# Side-chain swaps in a minibinder against Protein C10

Target, Protein C10 from Anaeramoeba flamelloides (possibly one domain of it): MTQIPELSEEKALEAIKEVIAQFDLTENEEKMKVAKEEAGSDLQKMLQIVMPVAIEIQKPIAKKYGFTEDQLGLTQFTMAIKKWEATNEEIKKYGNQLKAKYMPKMN

Starting minibinder, 82 residues: SKKEEKLKEELIKLILENLSKEQRKELVKEGKEFFIERGETKYIEVLEKYAESDPKDMSEKERKLAAQAIIFLYYYIPSNSQ

This is the structural model for those sequences.
């Protein structure tokens, strides 16, 4: 098994900010809204319907930072960023914002 | 497609073999908060086993479920590493 490609702390911060900016684009907000409505609260449907949409949104950013444009590469990309959340409060803050993009809002 | 329906063996191995013992304990804590609310106790059970065992001692089904749980937690639960 190859090791996860690394991102510097600075690059991890920039990458997650770019990812959030992509999710904030109107067309991507709409794609996520439609996917979340279709999946509802079913965890298997969220994995099958919502996750692929989120992956497609992130692919250009992951590629820019040297990760392959597939589920394996996107998972490595996410893990490379998340390792910084334990010691960098700004990265942790943006990580929480990204997770909020996936979750339905509470009524 | 069966190719997309199955979590790739490479992805499962990547996920399970690249988390420290400390990260695995944190995943159990986060998993309990996330999955209990949703009644998904099977994910909690596999995460607890994952934190206490070598992935090689887990069944293929258990490893797949643990990897799925980790994907949910990395994407759907805010990190609370304080």
């Amino acid at each position: 098994m190859t090791q996860i490609p690394e991102l510097s702390e600075e690059k991890a911060l920039e990458a997650i900010k770019e990812v959030i900016a992509q999710f904030d684009l109107t067309e991507n907000e709409e794609k996520m809204k439609v996917a979340k409505e279709e999946a509802g609260s079913d965890l298997q449907k969220m994995l099958q319907i919502v996750m692929p949409v989120a992956i497609e949104i992130q692919k250009p950013i992951a590629k820019k930072y040297g990760f392959t444009e597939d589920q394996l590469g996107l998972t490595q990309f996410t893990m490379a960023i998340k390792k910084w959340e334990a010691t960098n409060e700004e990265i942790k803050k943006y990580g929480n914002q990204l997770k909020a993009k996936y979750m339905p809002k509470m009524n | 497609s069966k190719k997309e329906e199955k979590l790739k063996e490479e992805l499962i191995k990547l996920i399970l073999e690249n988390l420290s013992k400390e990260q695995r304990k944190e995943l159990v804590k986060e998993g309990k908060e996330f999955f209990i609310e949703r009644g998904e106790t099977k994910y909690i059970e596999v995460l607890e086993k994952y934190a206490e065992s070598d992935p090689k001692d887990m069944s293929e089904k258990e490893r797949k479920l643990a990897a799925q749980a980790i994907i949910f937690l990395y994407y759907y639960i805010p990190s609370n590493s304080q």

The site is mostly helical. Binder helix 1 lies against target Ile4, Gln71, Leu72, Thr75 and Gln76, while helix 2 meets target Leu43. Helix 4 covers a largely nonpolar target surface that includes Met46, Leu47, Met51, Met79, Tyr102 and Met103.

Every structure and effect on binding here is computed, not measured. Each mutant is made from and compared with the current lead, initially the starting design.

## L14F

Binder Leu14, in helix 1, rests against target Ile4, Leu72 and Gln76. The swap to phenylalanine is predicted to leave binding about the same. The ring also reaches target Thr75 and Met79, but the wider coverage brings no clear gain, and leucine stays.

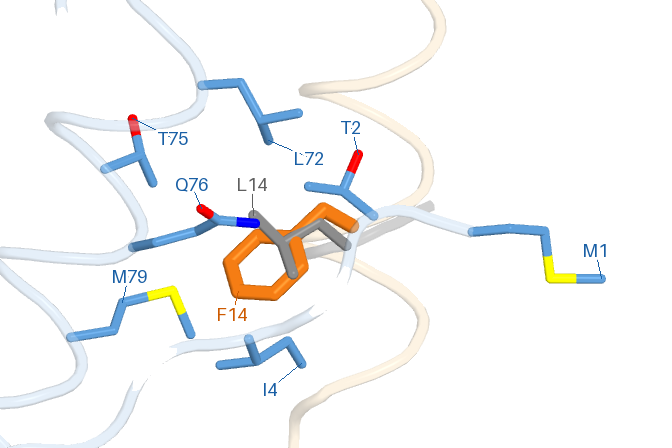
L14F, old side chain gray and new orange, with target residues including Ile4, Leu72 and Met79 in blue. The close-ups each come from a single predicted structure, whose polar contacts are dashed; a bond that most other predictions lack is treated as absent in the text.

## E17D

Glu17 in binder helix 1 has no stable target partner. The calculation is indifferent to shortening it to aspartate. Asp17 finds no partner either, although the pose shifts and binder Tyr43 meets target Leu43. The current lead stands.

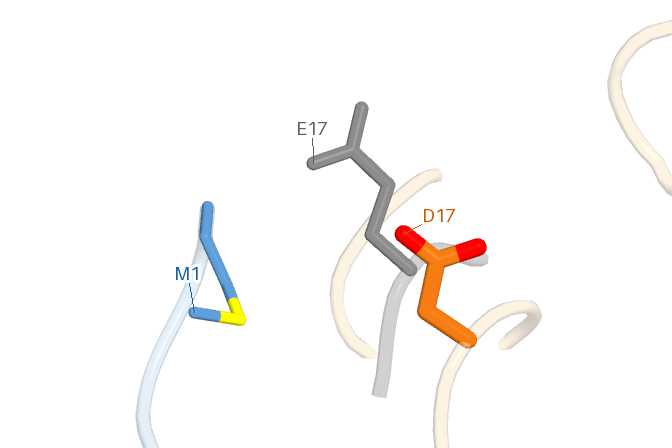
E17D near target Met1.

## L19V

Binder Leu19, in the loop after helix 1, touches target Met79. Valine makes little predicted difference and is not kept. The shorter side chain loses Met79, binder Tyr75 loses its hydrogen bond to target Thr78, and binder Tyr76 leaves target Met46. These contacts appear dispensable here.

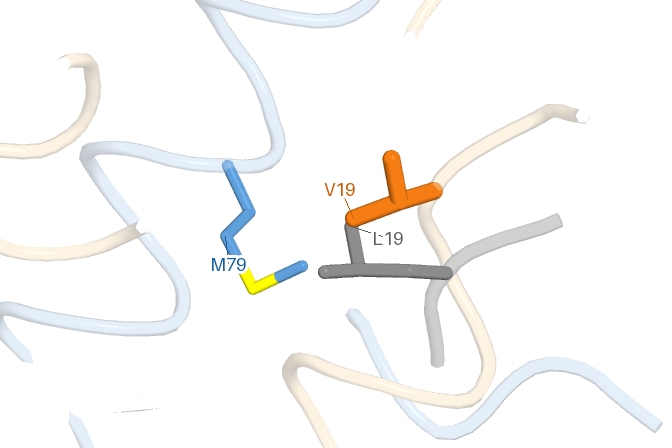
L19V beside target Met79.

## K13N

Lys13 in binder helix 1 makes no lasting target contact. With asparagine, predicted binding is essentially unchanged. Asn13 also stays off the target, which probably explains why losing the charge matters little. Lysine is retained.

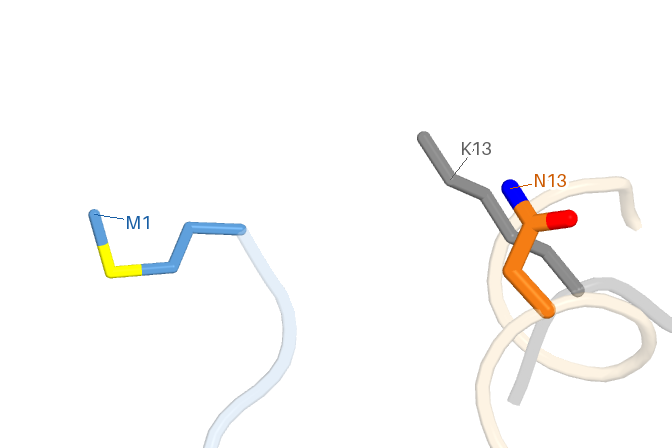
K13N near target Met1.

## I77T

Binder Ile77, just past helix 4, hydrogen-bonds through its backbone to target Lys99. Threonine comes out neutral in the calculation and is set aside. Thr77 only grazes Lys99, while binder Ser79 settles against target Asn96, perhaps offsetting the loss.

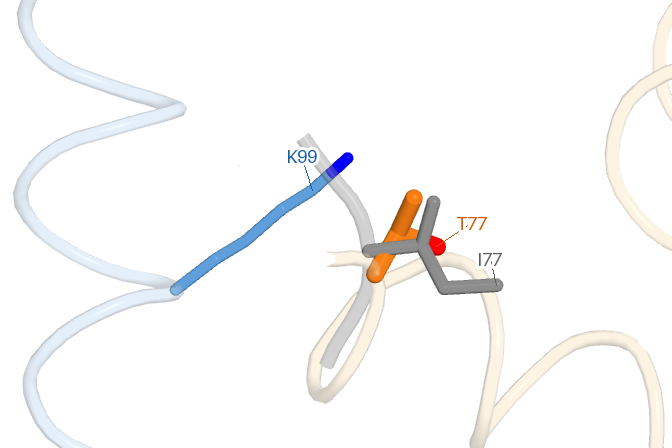
I77T beside target Lys99.

## N80Q/Q82E

Neither Asn80 nor Gln82, in the binder's tail, holds steadily to the target. Swapping them for glutamine and glutamate leaves computed binding level with the current lead, which stands. Both new residues remain free. Binder Tyr75 loses its packing and hydrogen bond with target Thr78, at no evident cost.

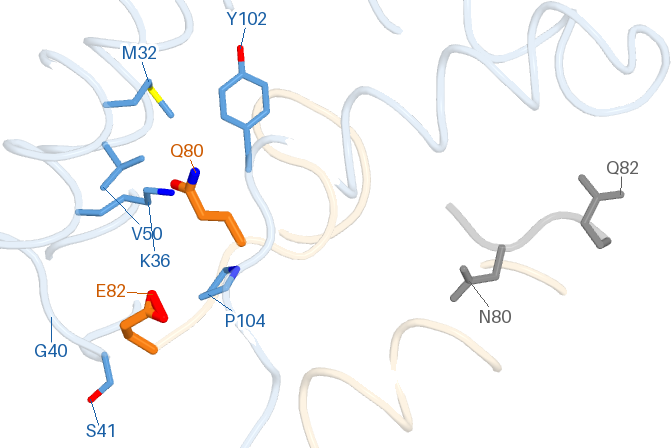
N80Q/Q82E, with the old binder laid onto the new pose and target residues including Lys36, Val50 and Tyr102.

## I15R/Q82R

Arginine replaces both binder Ile15, which sits in helix 1 against target Thr75, and the unengaged Gln82. The pair is strongly disfavored by the calculation and is dropped. No reliable bound arrangement emerges. A long, charged side chain at the packed position 15 is a plausible cause, but neither swap is tested alone.

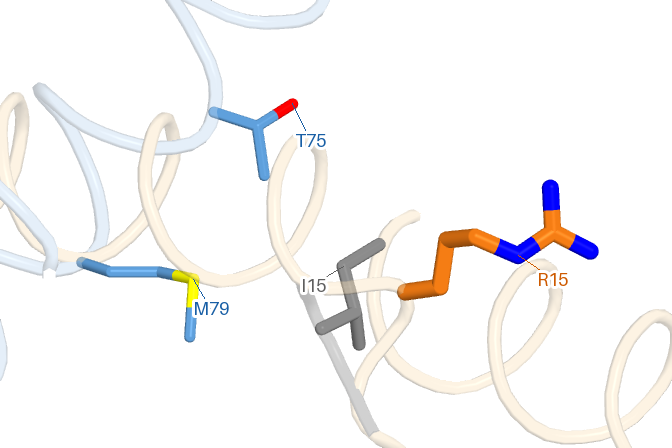
I15R, with the mutant laid onto the earlier design's pose, near target Thr75 and Met79.

## F72L/Y75D

In binder helix 4, Phe72 covers target Leu43 and Leu47, while Tyr75 contacts target Met51, Thr78 and Tyr102 and hydrogen-bonds to Thr78. Swapping them for leucine and aspartate is predicted to impair binding, so both rings stay. The mutant cannot be placed with confidence. Lost aromatic surface and a charge beside nonpolar residues could each contribute.

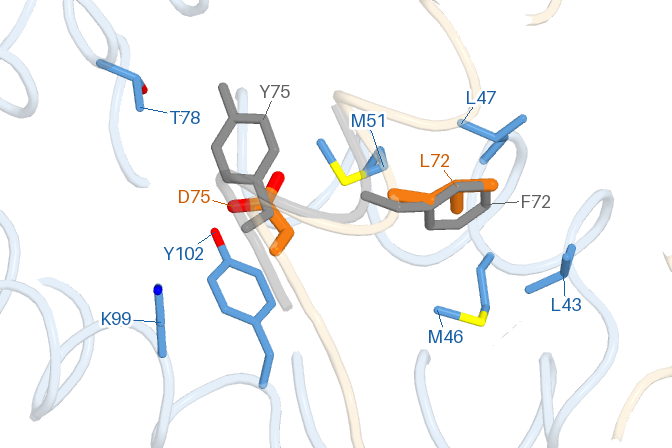
F72L/Y75D among target residues including Leu43, Leu47, Met51, Thr78 and Tyr102.

## K13R

Binder Lys13, which lacks a steady partner, becomes arginine. The calculation shows no real preference, and the current lead is unchanged. Arg13 keeps the charge and stays unengaged. Binder Leu19 slips off target Met79 and binder Tyr75 loses its bond to target Thr78, again without apparent penalty.

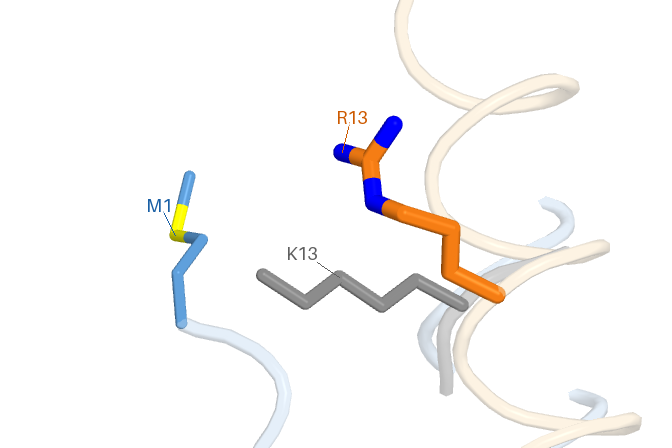
K13R near target Met1.

## K13L/L73K

Binder Lys13, off the interface, becomes leucine, and Leu73, which brushes target Lys99 from helix 4, becomes lysine. This mutant is predicted to impair binding severely and is discarded. Its placement on the target is uncertain. Lys73 might repel target Lys99 or unsettle the binder's own packing, though a role for K13L cannot be excluded.

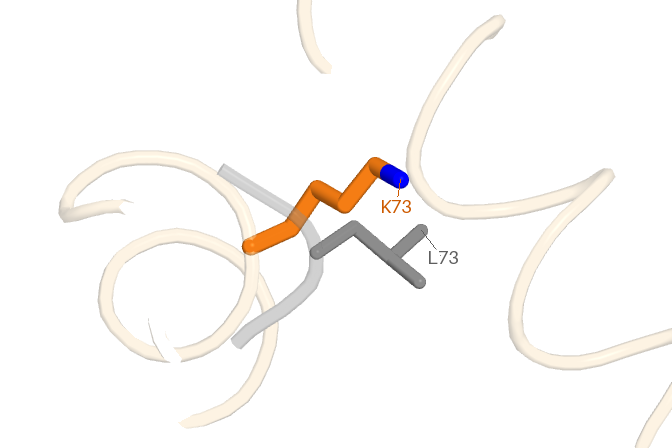
L73K, with no target residue near enough to draw.

## F35V

Phe35 in binder helix 2 leans on target Leu43. Valine is disfavored by the calculation, so phenylalanine remains. There is no dependable pose to inspect. A short, beta-branched residue probably cannot fill the ring's space, and it is also less suited to a helix.

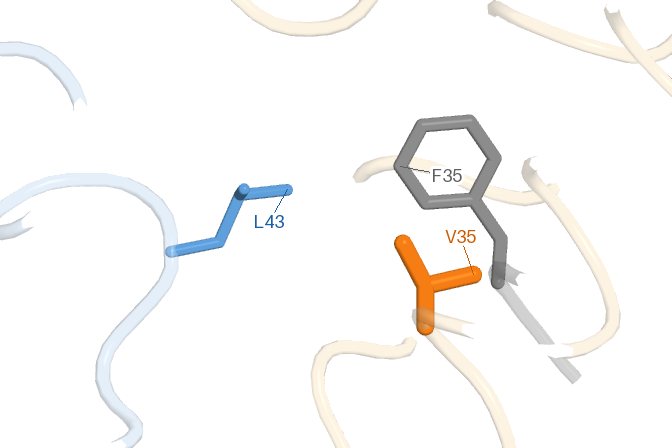
F35V beside target Leu43.

## Y76L

Tyr76 in binder helix 4 nestles among target Met46, Met51, Tyr102 and Met103. Leucine is predicted to bind about equally well and is not adopted. Leu76 keeps only a glancing contact with Met51, so the contacts do not explain why the swap is tolerated.

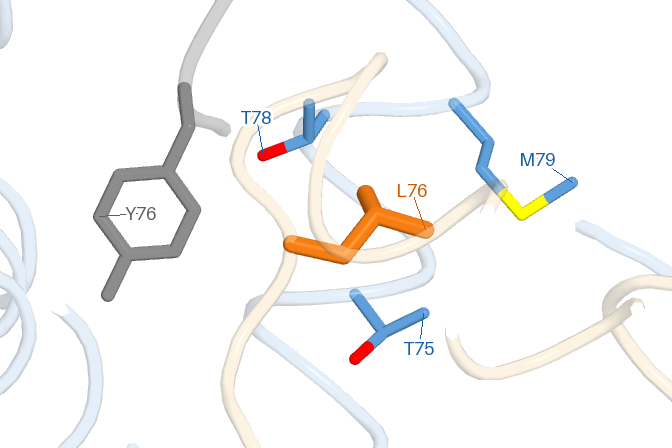
Y76L, with the old binder laid onto the new pose, near target Thr75, Thr78 and Met79.

## Y75Q

Binder Tyr75 touches target Met51, Thr78 and Tyr102. Glutamine has no clear effect on computed binding, and tyrosine stays. Gln75 gives up Tyr102 but still lies against Met51 and hydrogen-bonds to Thr78, suggesting that a neutral polar side chain can do much of the ring's job.

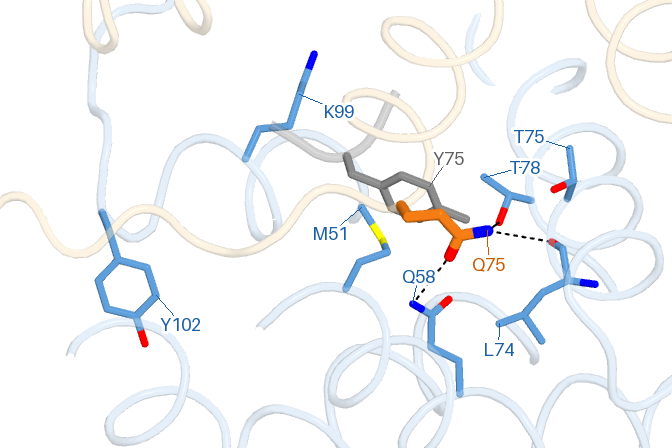
Y75Q among target residues including Met51, Thr78 and Tyr102.

## E10Y

Glu10 in binder helix 1 just skims target Leu72. The calculation treats tyrosine as roughly equivalent, and it is not carried forward. Tyr10 hydrogen-bonds to the backbone of target Met1 and rests on target Thr2 and Leu72. Binder Leu14 loses Leu72, so one contact may simply replace another.

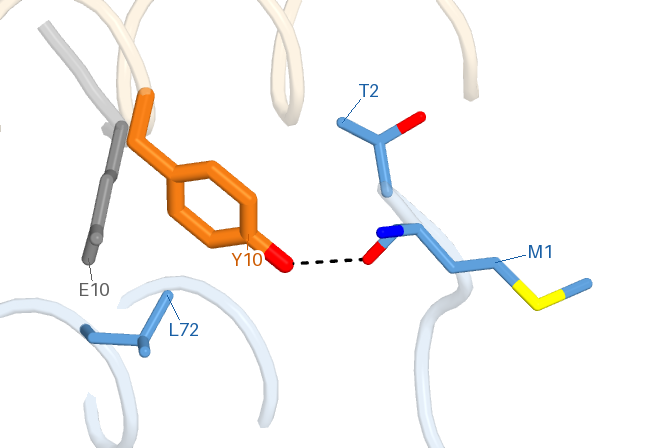
E10Y with target Met1, Thr2 and Leu72.

## Y76F

This swap removes the hydroxyl from binder Tyr76, whose neighbors are target Met46, Met51, Tyr102 and Met103. It is predicted to improve binding, and the mutant becomes the current lead. Phe76 keeps those neighbors and adds target Val50 and Pro104. Elsewhere, binder Tyr43 gains target Leu43 and binder Leu19 loses target Met79.

The nonpolar pocket probably suits a ring that has no hydroxyl to bury. Leucine also lacks the hydroxyl, but may be too small to benefit.

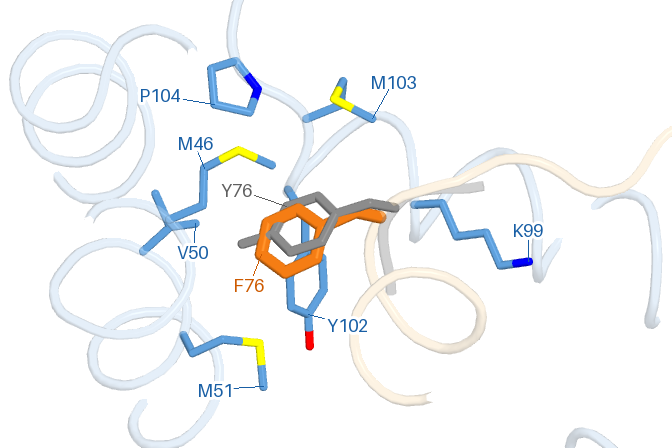
Y76F among target residues including Met46, Val50, Met51, Tyr102 and Pro104.

## L11R

Leu11 in binder helix 1 fits against target Gln71, Leu72 and Thr75. The calculation disfavors arginine here, and leucine is kept. Arg11 holds only Thr75. Its flexible, charged side chain seems a poor substitute for compact hydrophobic packing beside Leu72.

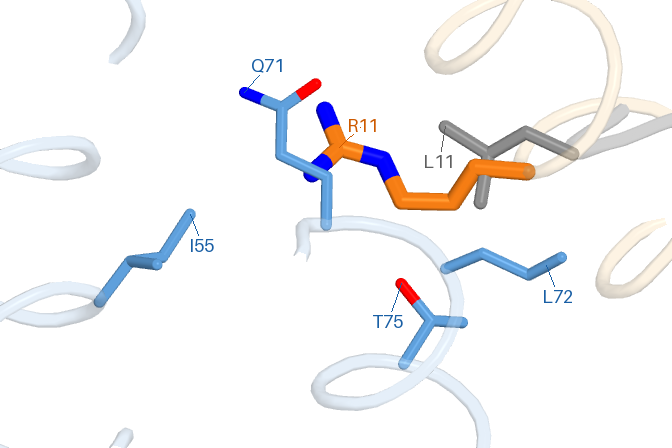
L11R with target Ile55, Gln71, Leu72 and Thr75.

## L14F/Y74I

In the current lead, binder Leu14 contacts target Thr2, Ile4, Leu72, Thr75, Gln76 and Met79, while Tyr74 in binder helix 4 lies on target Met79 and Lys82. Swapping them for phenylalanine and isoleucine is favored by the calculation, and both join Y76F in the current lead.

Phe14 keeps the leucine's partners except Thr2, and Ile74 meets target Thr78 and Met79. Binder Leu19 regains Met79, binder Asn18 leaves target Ile4, and binder Tyr75 moves its hydrogen bonding from target Thr78 to the side chain and backbone of target Thr75. A better nonpolar fit around Met79 is a possible reason. L14F alone is neutral in the starting design, but Y74I is not isolated, so the gain belongs to the pair.

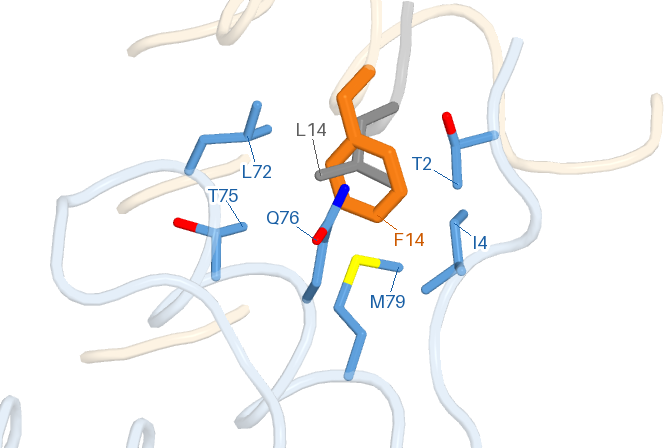
L14F among target Thr2, Ile4, Leu72, Thr75, Gln76 and Met79.

## F72V

Binder Phe72 now spans target Leu43, Met46 and Leu47. Valine is predicted to impair binding and is rejected. Val72 reaches only Leu47, binder Phe34 loses target Met103, and binder Phe76 loses target Val50. The large ring appears both to cover this hydrophobic patch and to help seat the other aromatics.

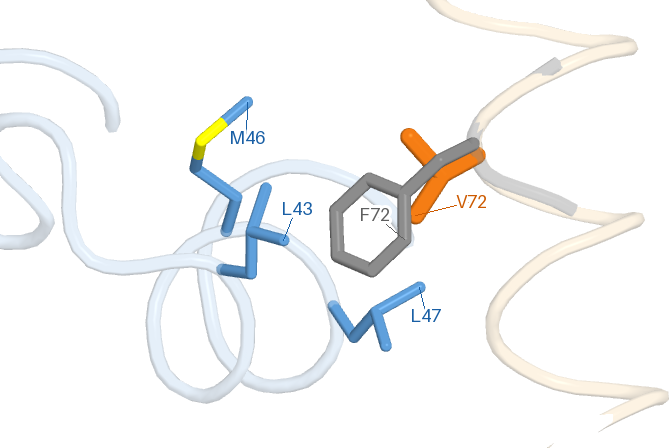
F72V with target Leu43, Met46 and Leu47.

## I15L

Ile15 in binder helix 1 makes only faint contact with target Thr75 in the current lead. The calculation favors leucine, which is carried forward. Leu15 sits more fully against Thr75, although binder Ile74 loses target Thr78. Moving the branch away from the backbone may suit both the helix and the local fit.

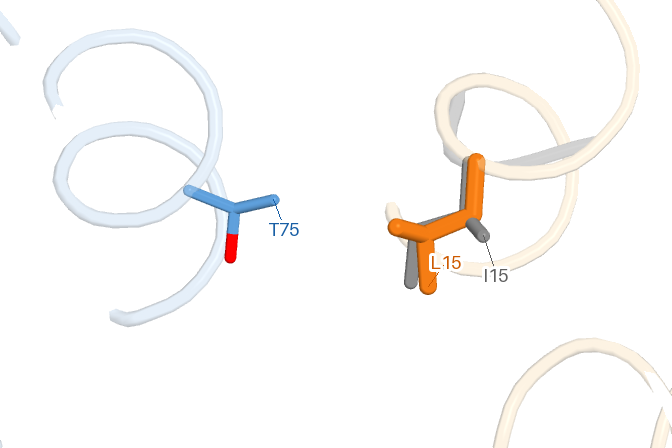
I15L beside target Thr75.

## The resulting design and the target's preferences

The best design carries L14F/I15L/Y74I/Y76F. The calculation favors it strongly over the start, and its interface is modelled with confidence.

Final sequence: SKKEEKLKEELIKFLLENLSKEQRKELVKEGKEFFIERGETKYIEVLEKYAESDPKDMSEKERKLAAQAIIFLIYFIPSNSQ

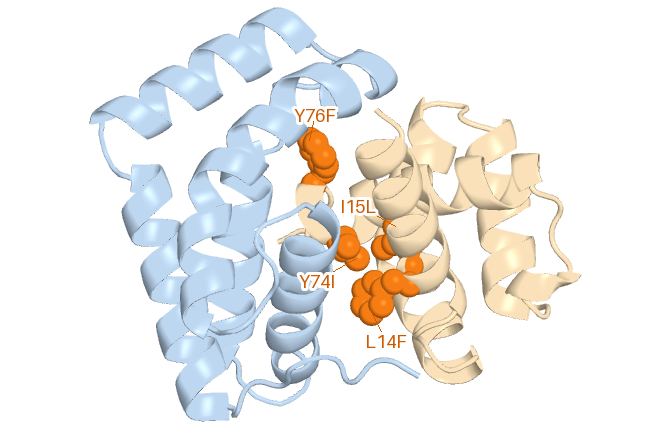
The final complex, target pale blue and binder pale orange, with side chains that differ from the start as orange spheres.

The predictions favor aromatic bulk against the target's leucine- and methionine-rich surface. Binder Phe35 covers target Leu43, and binder Phe72 covers target Leu43, Met46 and Leu47. Valine is disfavored at either position. At binder position 76, phenylalanine is preferred to tyrosine or leucine and reaches target Val50 and Pro104.

Around target Leu72, Thr75 and Met79, they favor nonpolar side chains: binder Leu11 and Leu15, with Phe14 and Ile74 as a pair. Binder position 75 accepts tyrosine or, in the starting design, glutamine. Both can touch target Met51 while hydrogen-bonding to a target threonine.

The calculations argue against new charges in the packed interface. The evidence is direct for binder Arg11, but only suggestive for Arg15, Lys73 and Asp75, which each come with a second swap. The single swaps at binder positions 10, 13, 17, 19 and 77 offer no predicted gain, and neither does N80Q/Q82E. Extra contacts at the rim appear to matter less than a close nonpolar fit at the center.